# Side-chain swaps in a minibinder against a SET domain-containing protein

The target sequence, from a *Polarella glacialis* SET domain-containing protein, was: MDADAVHIVATEFGFGLQCHHHPMNVGDIFCREEPCVSIHEADMMDMAMCDDVLGLPVTSRYGKIGLLLLKQDCLSKVLAFCEGRQELFSPSFLSQVSIAAQEMSEDFVEGADTFSDTQEKYRQALISFQSNAWRGPGDGRFSLYQTICRANHSCSPNALVGNDNGKGMFTALQTIAPGDEIRPSYVSVEVLESSVIERRQVLAQGWGFWCGCHRCMSEASCSRE

The starting design, an 82-residue minibinder, was: DSSVEAVLKLIEKLRDEVDEDLILALLRIIVALMRNMDEESFEEVIETLAEVLGLSKEEAMDLIEEEEENGVLTKSGFSSSS

Folding the sequences together gives this model.
């Protein structure tokens, strides 16, 4: 049931998830899976309080995330996920990530890779991780899921992403027919209650895309002049 | 309103047999929909859930709040704050 509930489809802009063979009813739970990458906030605090994990002069939050990804040997897994259009992201975020990648590169020289290539790889990994990881406010974990992270956003989601003892899952919010795309919300309900312009700006700055879901397209058409 | 009907039908299934996955799904569906329900509909959903689970109305609300805090995920994103 879980493994065959959805399939990953290629789109012109990346990937998406479709309902596979069986329709889903409101309340159905599907796609229950362990994270493939998981970072816990407590480990970041330990780095600040206990020891110099790698002897590195890393002081930023993104730098600490980067060091944990390196320690877990997770960069290739993280780089397998897509991110949005970089020109849409918050400049402050991009600046902070670039600084963190530079800090990480100063002590990690890889064999055939140049310093610049290593720095760019770390930068891309941080952007990819931050744009794809899921988190609950009380969980303390940032998690990447092999299937769930492939889902695209809707401001009128048909599924909700939840946590059950570390596993990620979808819960259907409405009937989902075979062939329908599975689209959760990336953002909180509070953001979903804001205007089409506000939602699109939040999504662009945070995830690098201008939302084209049915709700946003409809509201933008109605609100023109 | 059709969403409220769907939620109430799911809650009624719990009268027949306790199902932990159904309870989990119901709490999450309520979290996702509650801001779009009018006050009367939300009240009916909470009262029905409390009755079926054998809880006070306050206890049912506590379950929903706990699930909102701990069970529902969003993408971490590029928050500039904290």
């Amino acid at each position: 049931m879980d493994a065959d509930a959805v399939h990953i489809v290629a789109t012109e802009f990346g990937f998406g998830l479709q309902c596979h063979h069986h329709p889903m009813n409101v309340g159905d739970i599907f796609c229950r899976e362990e994270p493939c990458v998981s970072i816990h906030e407590a480990d970041m605090m330990d780095m600040a309080m206990c020891d110099d994990v790698l002897g590195l002069p890393v002081t930023s939050r993104y730098g600490k995330i980067g060091l944990l990804l390196l320690k877990q040997d997770c960069l290739s897994k993280v780089l397998a996920f897509c991110e949005g259009r970089q020109e849409l992201f918050s400049p402050s975020f991009l600046s902070q990530v670039s600084i963190a990648a530079q800090e990480m590169s100063e002590d990690f020289v890889e064999g055939a890779d140049t310093f610049s290539d290593t720095q760019e790889k770390y930068r891309q990994a941080l952007i990819s991780f931050q744009s794809n990881a899921w988190r609950g406010p009380g969980d303390g974990r940032f998690s990447l899921y092999q299937t769930i992270c492939r889902a695209n956003h809707s401001c009128s989601p048909n599924a909700l992403v939840g946590n059950d003892n570390g596993k990620g899952m979808f819960t259907a919010l409405q009937t989902i027919a075979p062939g329908d795309e599975i689209r959760p919300s990336y953002v909180s309900v509070e953001v979903l209650e804001s205007s089409v312009i506000e939602r699109r700006q939040v999504l662009a700055q945070g995830w690098g895309f201008w939302c084209g879901c049915h709700r946003c397209m409809s509201e933008a058409s109605c609100s023109r002049e | 309103d059709s969403s409220v009907e769907a939620v109430l039908k799911l809650i009624e299934k719990l009268r027949d047999e306790v199902d932990e996955d159904l309870i989990l799904a119901l709490l999450r569906i309520i979290v996702a929909l509650m801001r779009n329900m009018d006050e009367e509909s939300f009240e009916e959903v909470i009262e029905t859930l409390a009755e079926v689970l054998g809880l006070s109305k306050e206890e049912a609300m506590d379950l929903i709040e706990e699930e909102e805090e701990n069970g529902v995920l969003t993408k971490s994103g590029f928050s500039s704050s904290s």

The site had two adjoining parts. The binder's second helix lay across a largely nonpolar target surface that included L160, M169 and L173, with salt bridges to target R32 and E193. A binder loop, positions 72 to 78, ran past target W134 and Y186, forming backbone hydrogen bonds along the way.

All structures and outcomes described here were predicted by computation, and none was measured. Each variant was compared with the baseline, the best design up to that point.

## 1. D to N at position 21 and R to H at position 35

The sequence containing these swaps was predicted to bind more loosely than the starting design, which remained the baseline. Binder D21 had formed a salt bridge with target R32, and binder R35 with target E193. Both bridges disappeared, a plausible cause, although their separate costs were unresolved.

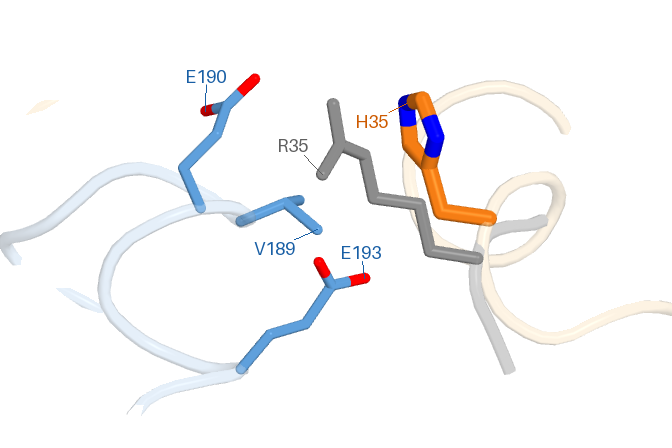
R to H at position 35, with the old side chain in gray, the new in orange, and target V189, E190 and E193 in blue. Each close-up shows one of several predicted models, with close polar atoms joined by dashes; only those that persist from model to model count as bonds in the text.

## 2. R to I at position 28

Predicted binding went up with this swap, and it was carried forward. Arginine had contacted target L160 and G162 and hydrogen-bonded to the N163 backbone, whereas isoleucine kept only L160. Binder A32 now also reached L160, and binder N70 bonded to N163. A compact hydrocarbon probably suited this nonpolar patch better than a long, charged side chain.

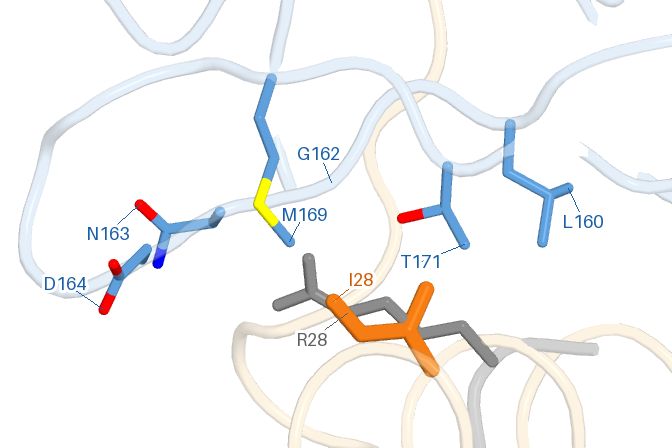
R to I at position 28, with target L160, G162 and N163.

## 3. E to Q at position 68 and L to Y at position 73

Modelled binding after these swaps was on par with that of the baseline, which was retained. Tyrosine, like leucine, lay against target W134, R135 and V161. It added hydrogen bonds to target D139 and N163, but binder N70 and G71 lost theirs to N163, perhaps cancelling any benefit. Position 68 only grazed target P137 either way.

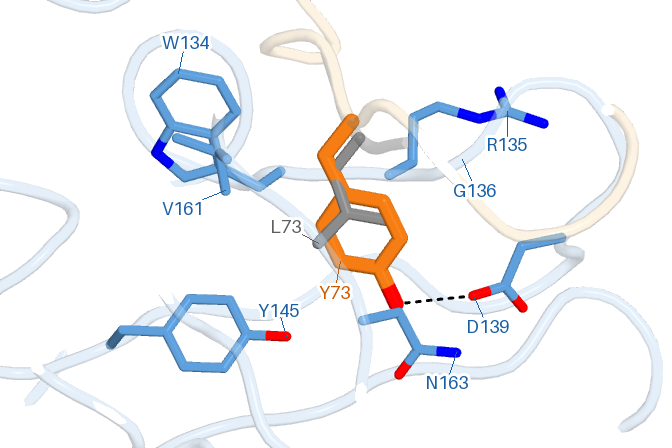
L to Y at position 73, with target W134, D139 and N163.

## 4. I to L at position 29 and L to N at position 73

The sequence carrying this pair was predicted to bind far more loosely and was set aside. Binder I29 had rested against target T171 and L173, and binder L73 among target W134, Y145 and V161. The variant could not be placed reliably, so its new contacts were unknown.

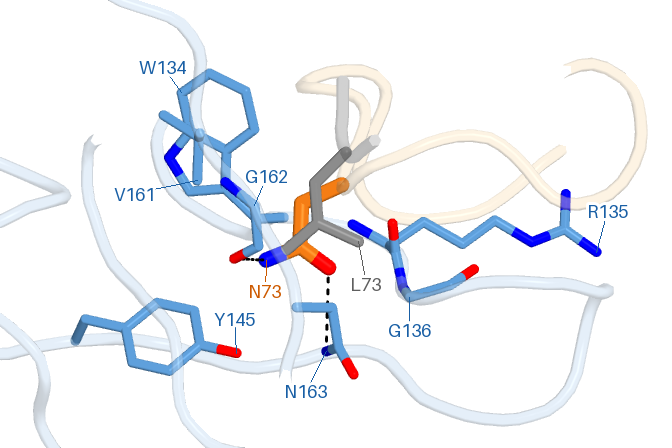
L to N at position 73, with target W134, Y145 and V161.

## 5. A to G at position 32 and L to N at position 73

With these swaps, predicted binding fell sharply, and the baseline stood. Again no dependable arrangement emerged. The recurring asparagine suggested that a small polar residue could not replace leucine at position 73. However, glycine also removed the methyl group that had met target L160, and it tends to destabilize helices.

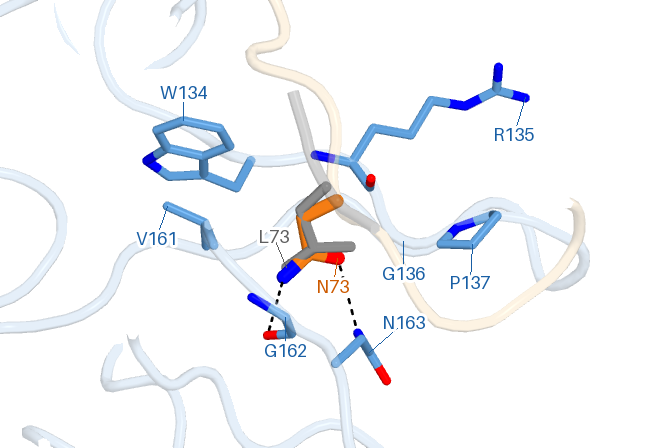
L to N at position 73, with target W134, R135 and V161.

## 6. G to L at position 71 and K to I at position 75

Computed binding after these swaps was worse than the baseline's, so neither was kept. Binder L71 preserved the backbone hydrogen bond with target N163. Isoleucine stayed against target W134, Y186 and W207 but lacked lysine's hydrogen bonds to the S131 and Y186 backbones, which may have contributed to the decline.

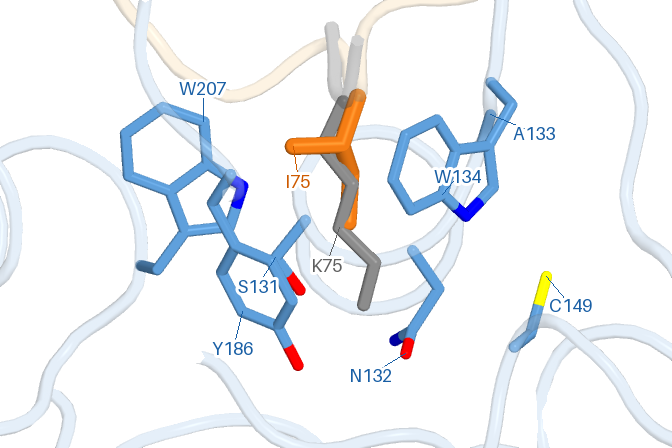
K to I at position 75, with target S131, Y186 and W207.

## 7. G to N at position 71

The sequence containing this single swap was predicted to bind much more loosely and was dropped. Glycine had made a backbone hydrogen bond with target N163, while the variant had no trustworthy placement. The end of the binder's fourth helix may favor glycine's flexibility, though the contacts did not explain why the leucine-bearing variant had suffered less.

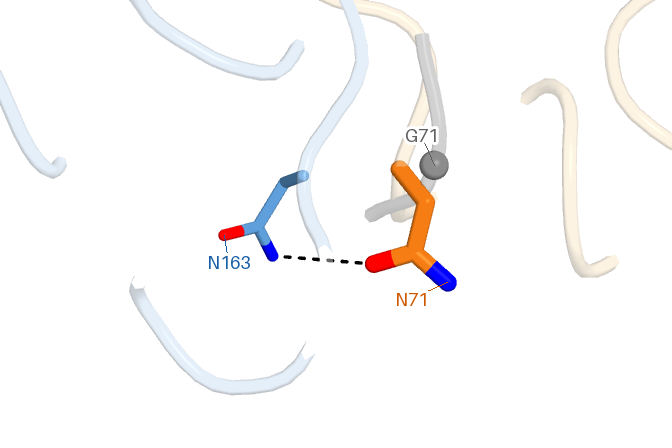
G to N at position 71, with target N163.

## 8. N to D at position 36 and E to A at position 68

Predicted binding stayed about level with this pair, leaving the baseline in place. Aspartate brought a negative charge near target E193, which asparagine had only skimmed, yet no net penalty appeared. Position 68 remained marginal to target P137. Both positions seemed peripheral.

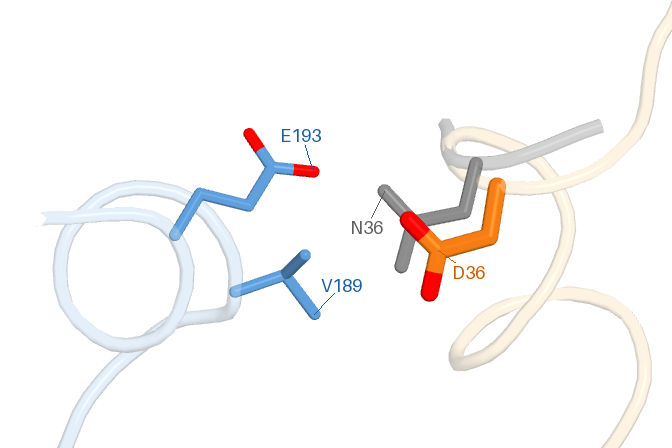
N to D at position 36, with target V189 and E193.

## 9. E to L at position 69 and N to A at position 70

Modelled binding after these swaps was poorer than the baseline's, and both were discarded. The backbone hydrogen bonds to target G138 and N163 survived, although binder T74 lost contact with target V187. These small changes offered no clear explanation.

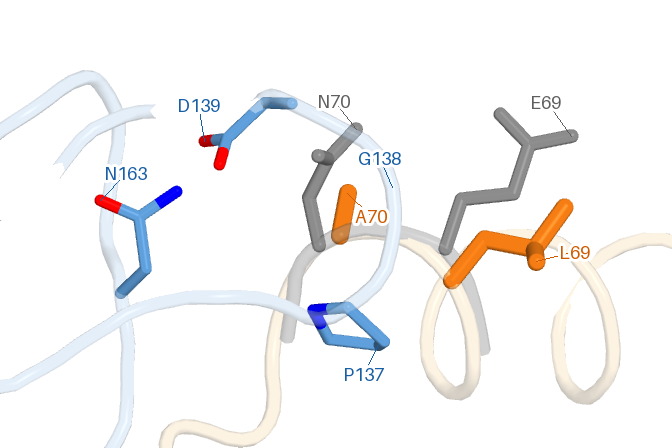
E to L at position 69 and N to A at position 70, with target G138 and N163.

## 10. K to E at position 57

The sequence with this swap was predicted to bind about as tightly as the baseline, which was kept. Neither residue made lasting contact with the target, which probably explained why reversing the charge mattered little.

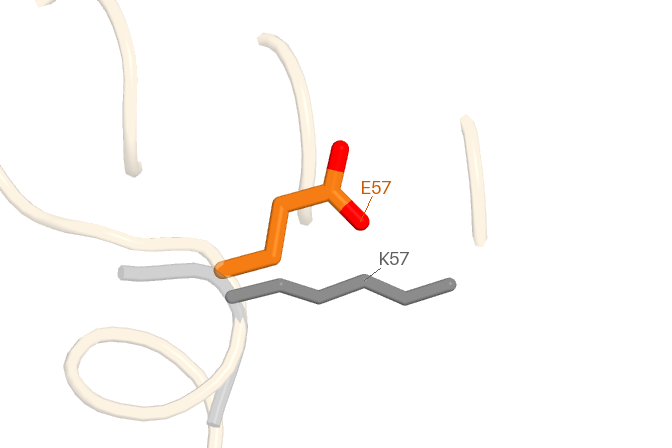
K to E at position 57, with no target residue near enough to draw.

## 11. L to F at position 10

Computed binding dropped steeply with this swap, and it was rejected. Leucine had touched target V26, and phenylalanine touched both V26 and G27. The contacts therefore did not account for the loss, although the larger ring may have disturbed the packing of the binder's helices.

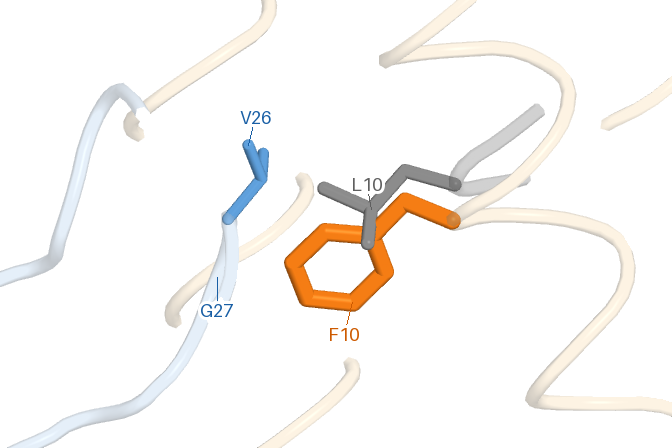
L to F at position 10, with target V26 and G27.

## 12. G to H at position 77 and F to L at position 78

Predicted binding after these swaps was better than the baseline's, and both were adopted. Phenylalanine had lain against target S90, S92 and F93. Leucine instead settled among target Y62, I65, F129 and F142, with backbone hydrogen bonds to R61 and Q130. Histidine gave up glycine's bonds to Q130 and made only glancing contacts. The rearranged loop may have found a more hydrophobic seat, but neither swap could be credited alone.

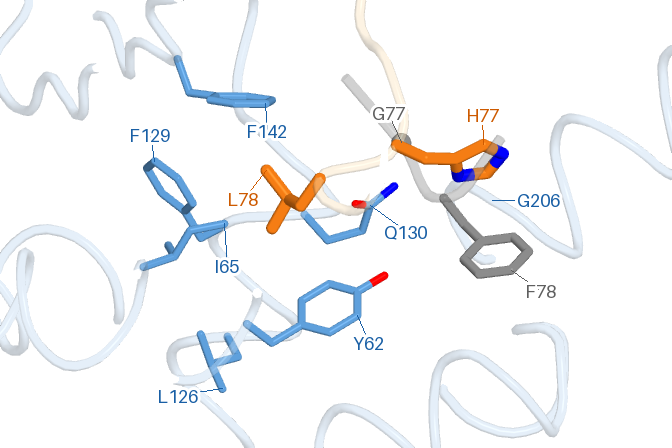
G to H at position 77 and F to L at position 78, with the old binder overlaid on the new pose near target Y62, I65 and F129.

## 13. L to N at position 73 and T to R at position 74

The sequence containing this pair was predicted to bind far more loosely and was abandoned. Backbone hydrogen bonds to target V161 and R135 persisted. Asparagine bonded to the target G162 backbone but lost leucine's packing against W134, R135 and Y145, while arginine met target S188 in place of V187. This again implicated position 73, although asparagine was never tested there alone.

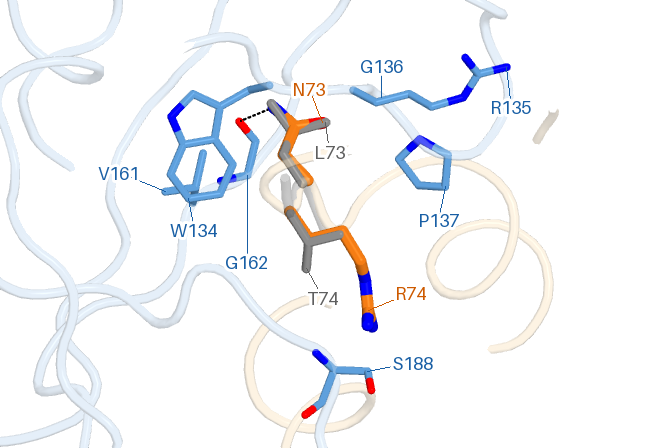
L to N at position 73 and T to R at position 74, with target W134, V161 and S188.

## 14. A to F at position 32 and L to Y at position 78

Predicted binding rose with these swaps, which both entered the baseline. Alanine had reached only target L160, whereas phenylalanine spanned P157, L160, L173, V189 and L192. Tyrosine lost leucine's seat and merely brushed target Y62. Filling the hydrophobic patch from position 32 seemed the likelier source of the gain, but no variant isolated it.

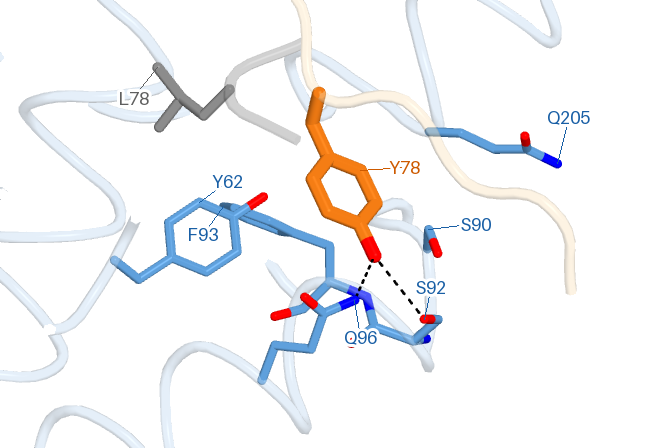
L to Y at position 78, with the old binder overlaid on the new pose near target Y62, S90 and F93.

## 15. I to V at position 29 and E to F at position 69

Modelled binding after these swaps was far worse than the baseline's, and neither was retained. The shorter valine lost isoleucine's contact with target L173, and binder I28 parted from target T171. Phenylalanine kept the backbone bond with target G138 and also leaned against it. Looser helix packing was one possible cause; another was the loss of binder E69, also replaced in variant 9.

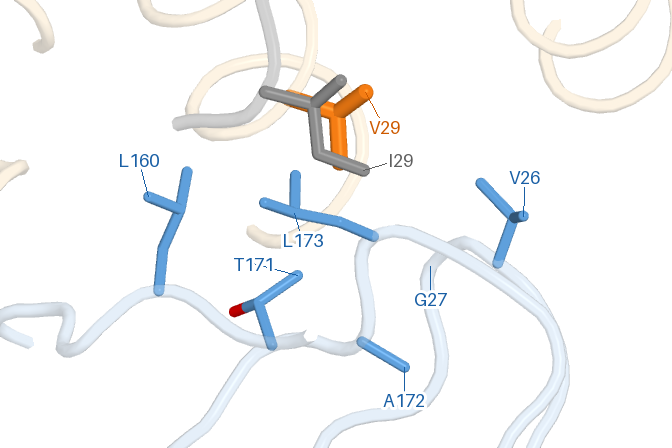
I to V at binder position 29, with target T171, A172 and L173.

## 16. E to K at position 68 and L to F at position 73

The sequence with these swaps was predicted to bind with essentially unchanged tightness, so the baseline stood. Phenylalanine preserved leucine's contacts with target W134, R135 and V161, gaining G136 but losing Y145 and G162. Lysine, like glutamate, scarcely reached target P137. As with tyrosine, an aromatic ring appeared to be an adequate substitute for leucine.

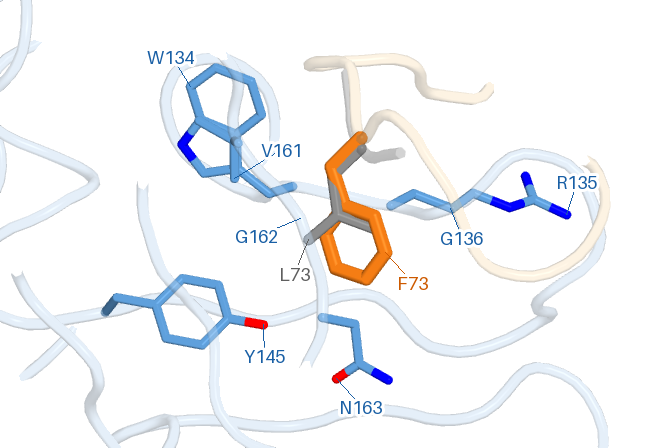
L to F at position 73, with target W134, G136 and V161.

## What the predictions favored

The best design overall was variant 14: DSSVEAVLKLIEKLRDEVDEDLILALLIIIVFLMRNMDEESFEEVIETLAEVLGLSKEEAMDLIEEEEENGVLTKSHYSSSS

It carried R to I at position 28, A to F at position 32, G to H at position 77 and F to Y at position 78. Its interface was modelled with confidence, and its predicted binding was far better than the starting design's.

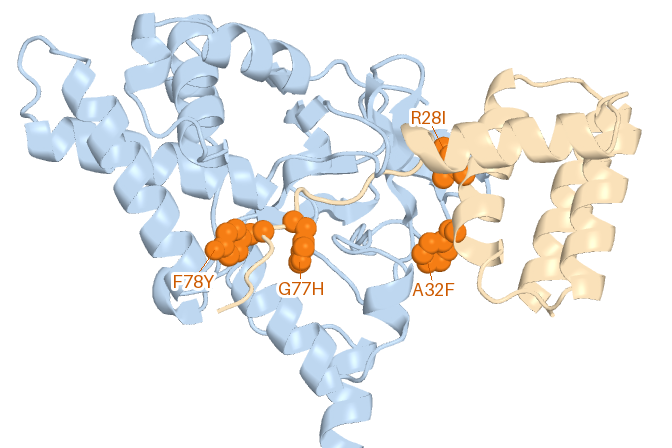
The final complex, with the target in pale blue, the binder in pale orange, and side chains that differ from the start as orange spheres.

On the binder's second helix, the predictions favored hydrophobic side chains facing target L160, M169 and L173: isoleucine at positions 28 and 29, and phenylalanine at 32. Of these, only position 28 was tested alone. They also favored keeping the flanking charges, binder D21 and R35, opposite target R32 and E193.

In the loop, the favored designs combined backbone hydrogen bonds with a large hydrophobic or aromatic residue at position 73, against target W134, and lysine at 75, bonded to target S131 and Y186. Preferences at positions 77 and 78 were less clear, while 36, 57 and 68 appeared tolerant.

The predictions argued most directly against phenylalanine at binder position 10 and asparagine at 71. On the evidence of paired swaps, they also favored avoiding asparagine at 73, valine at 29, and nonpolar replacements at 69, 70 and 75.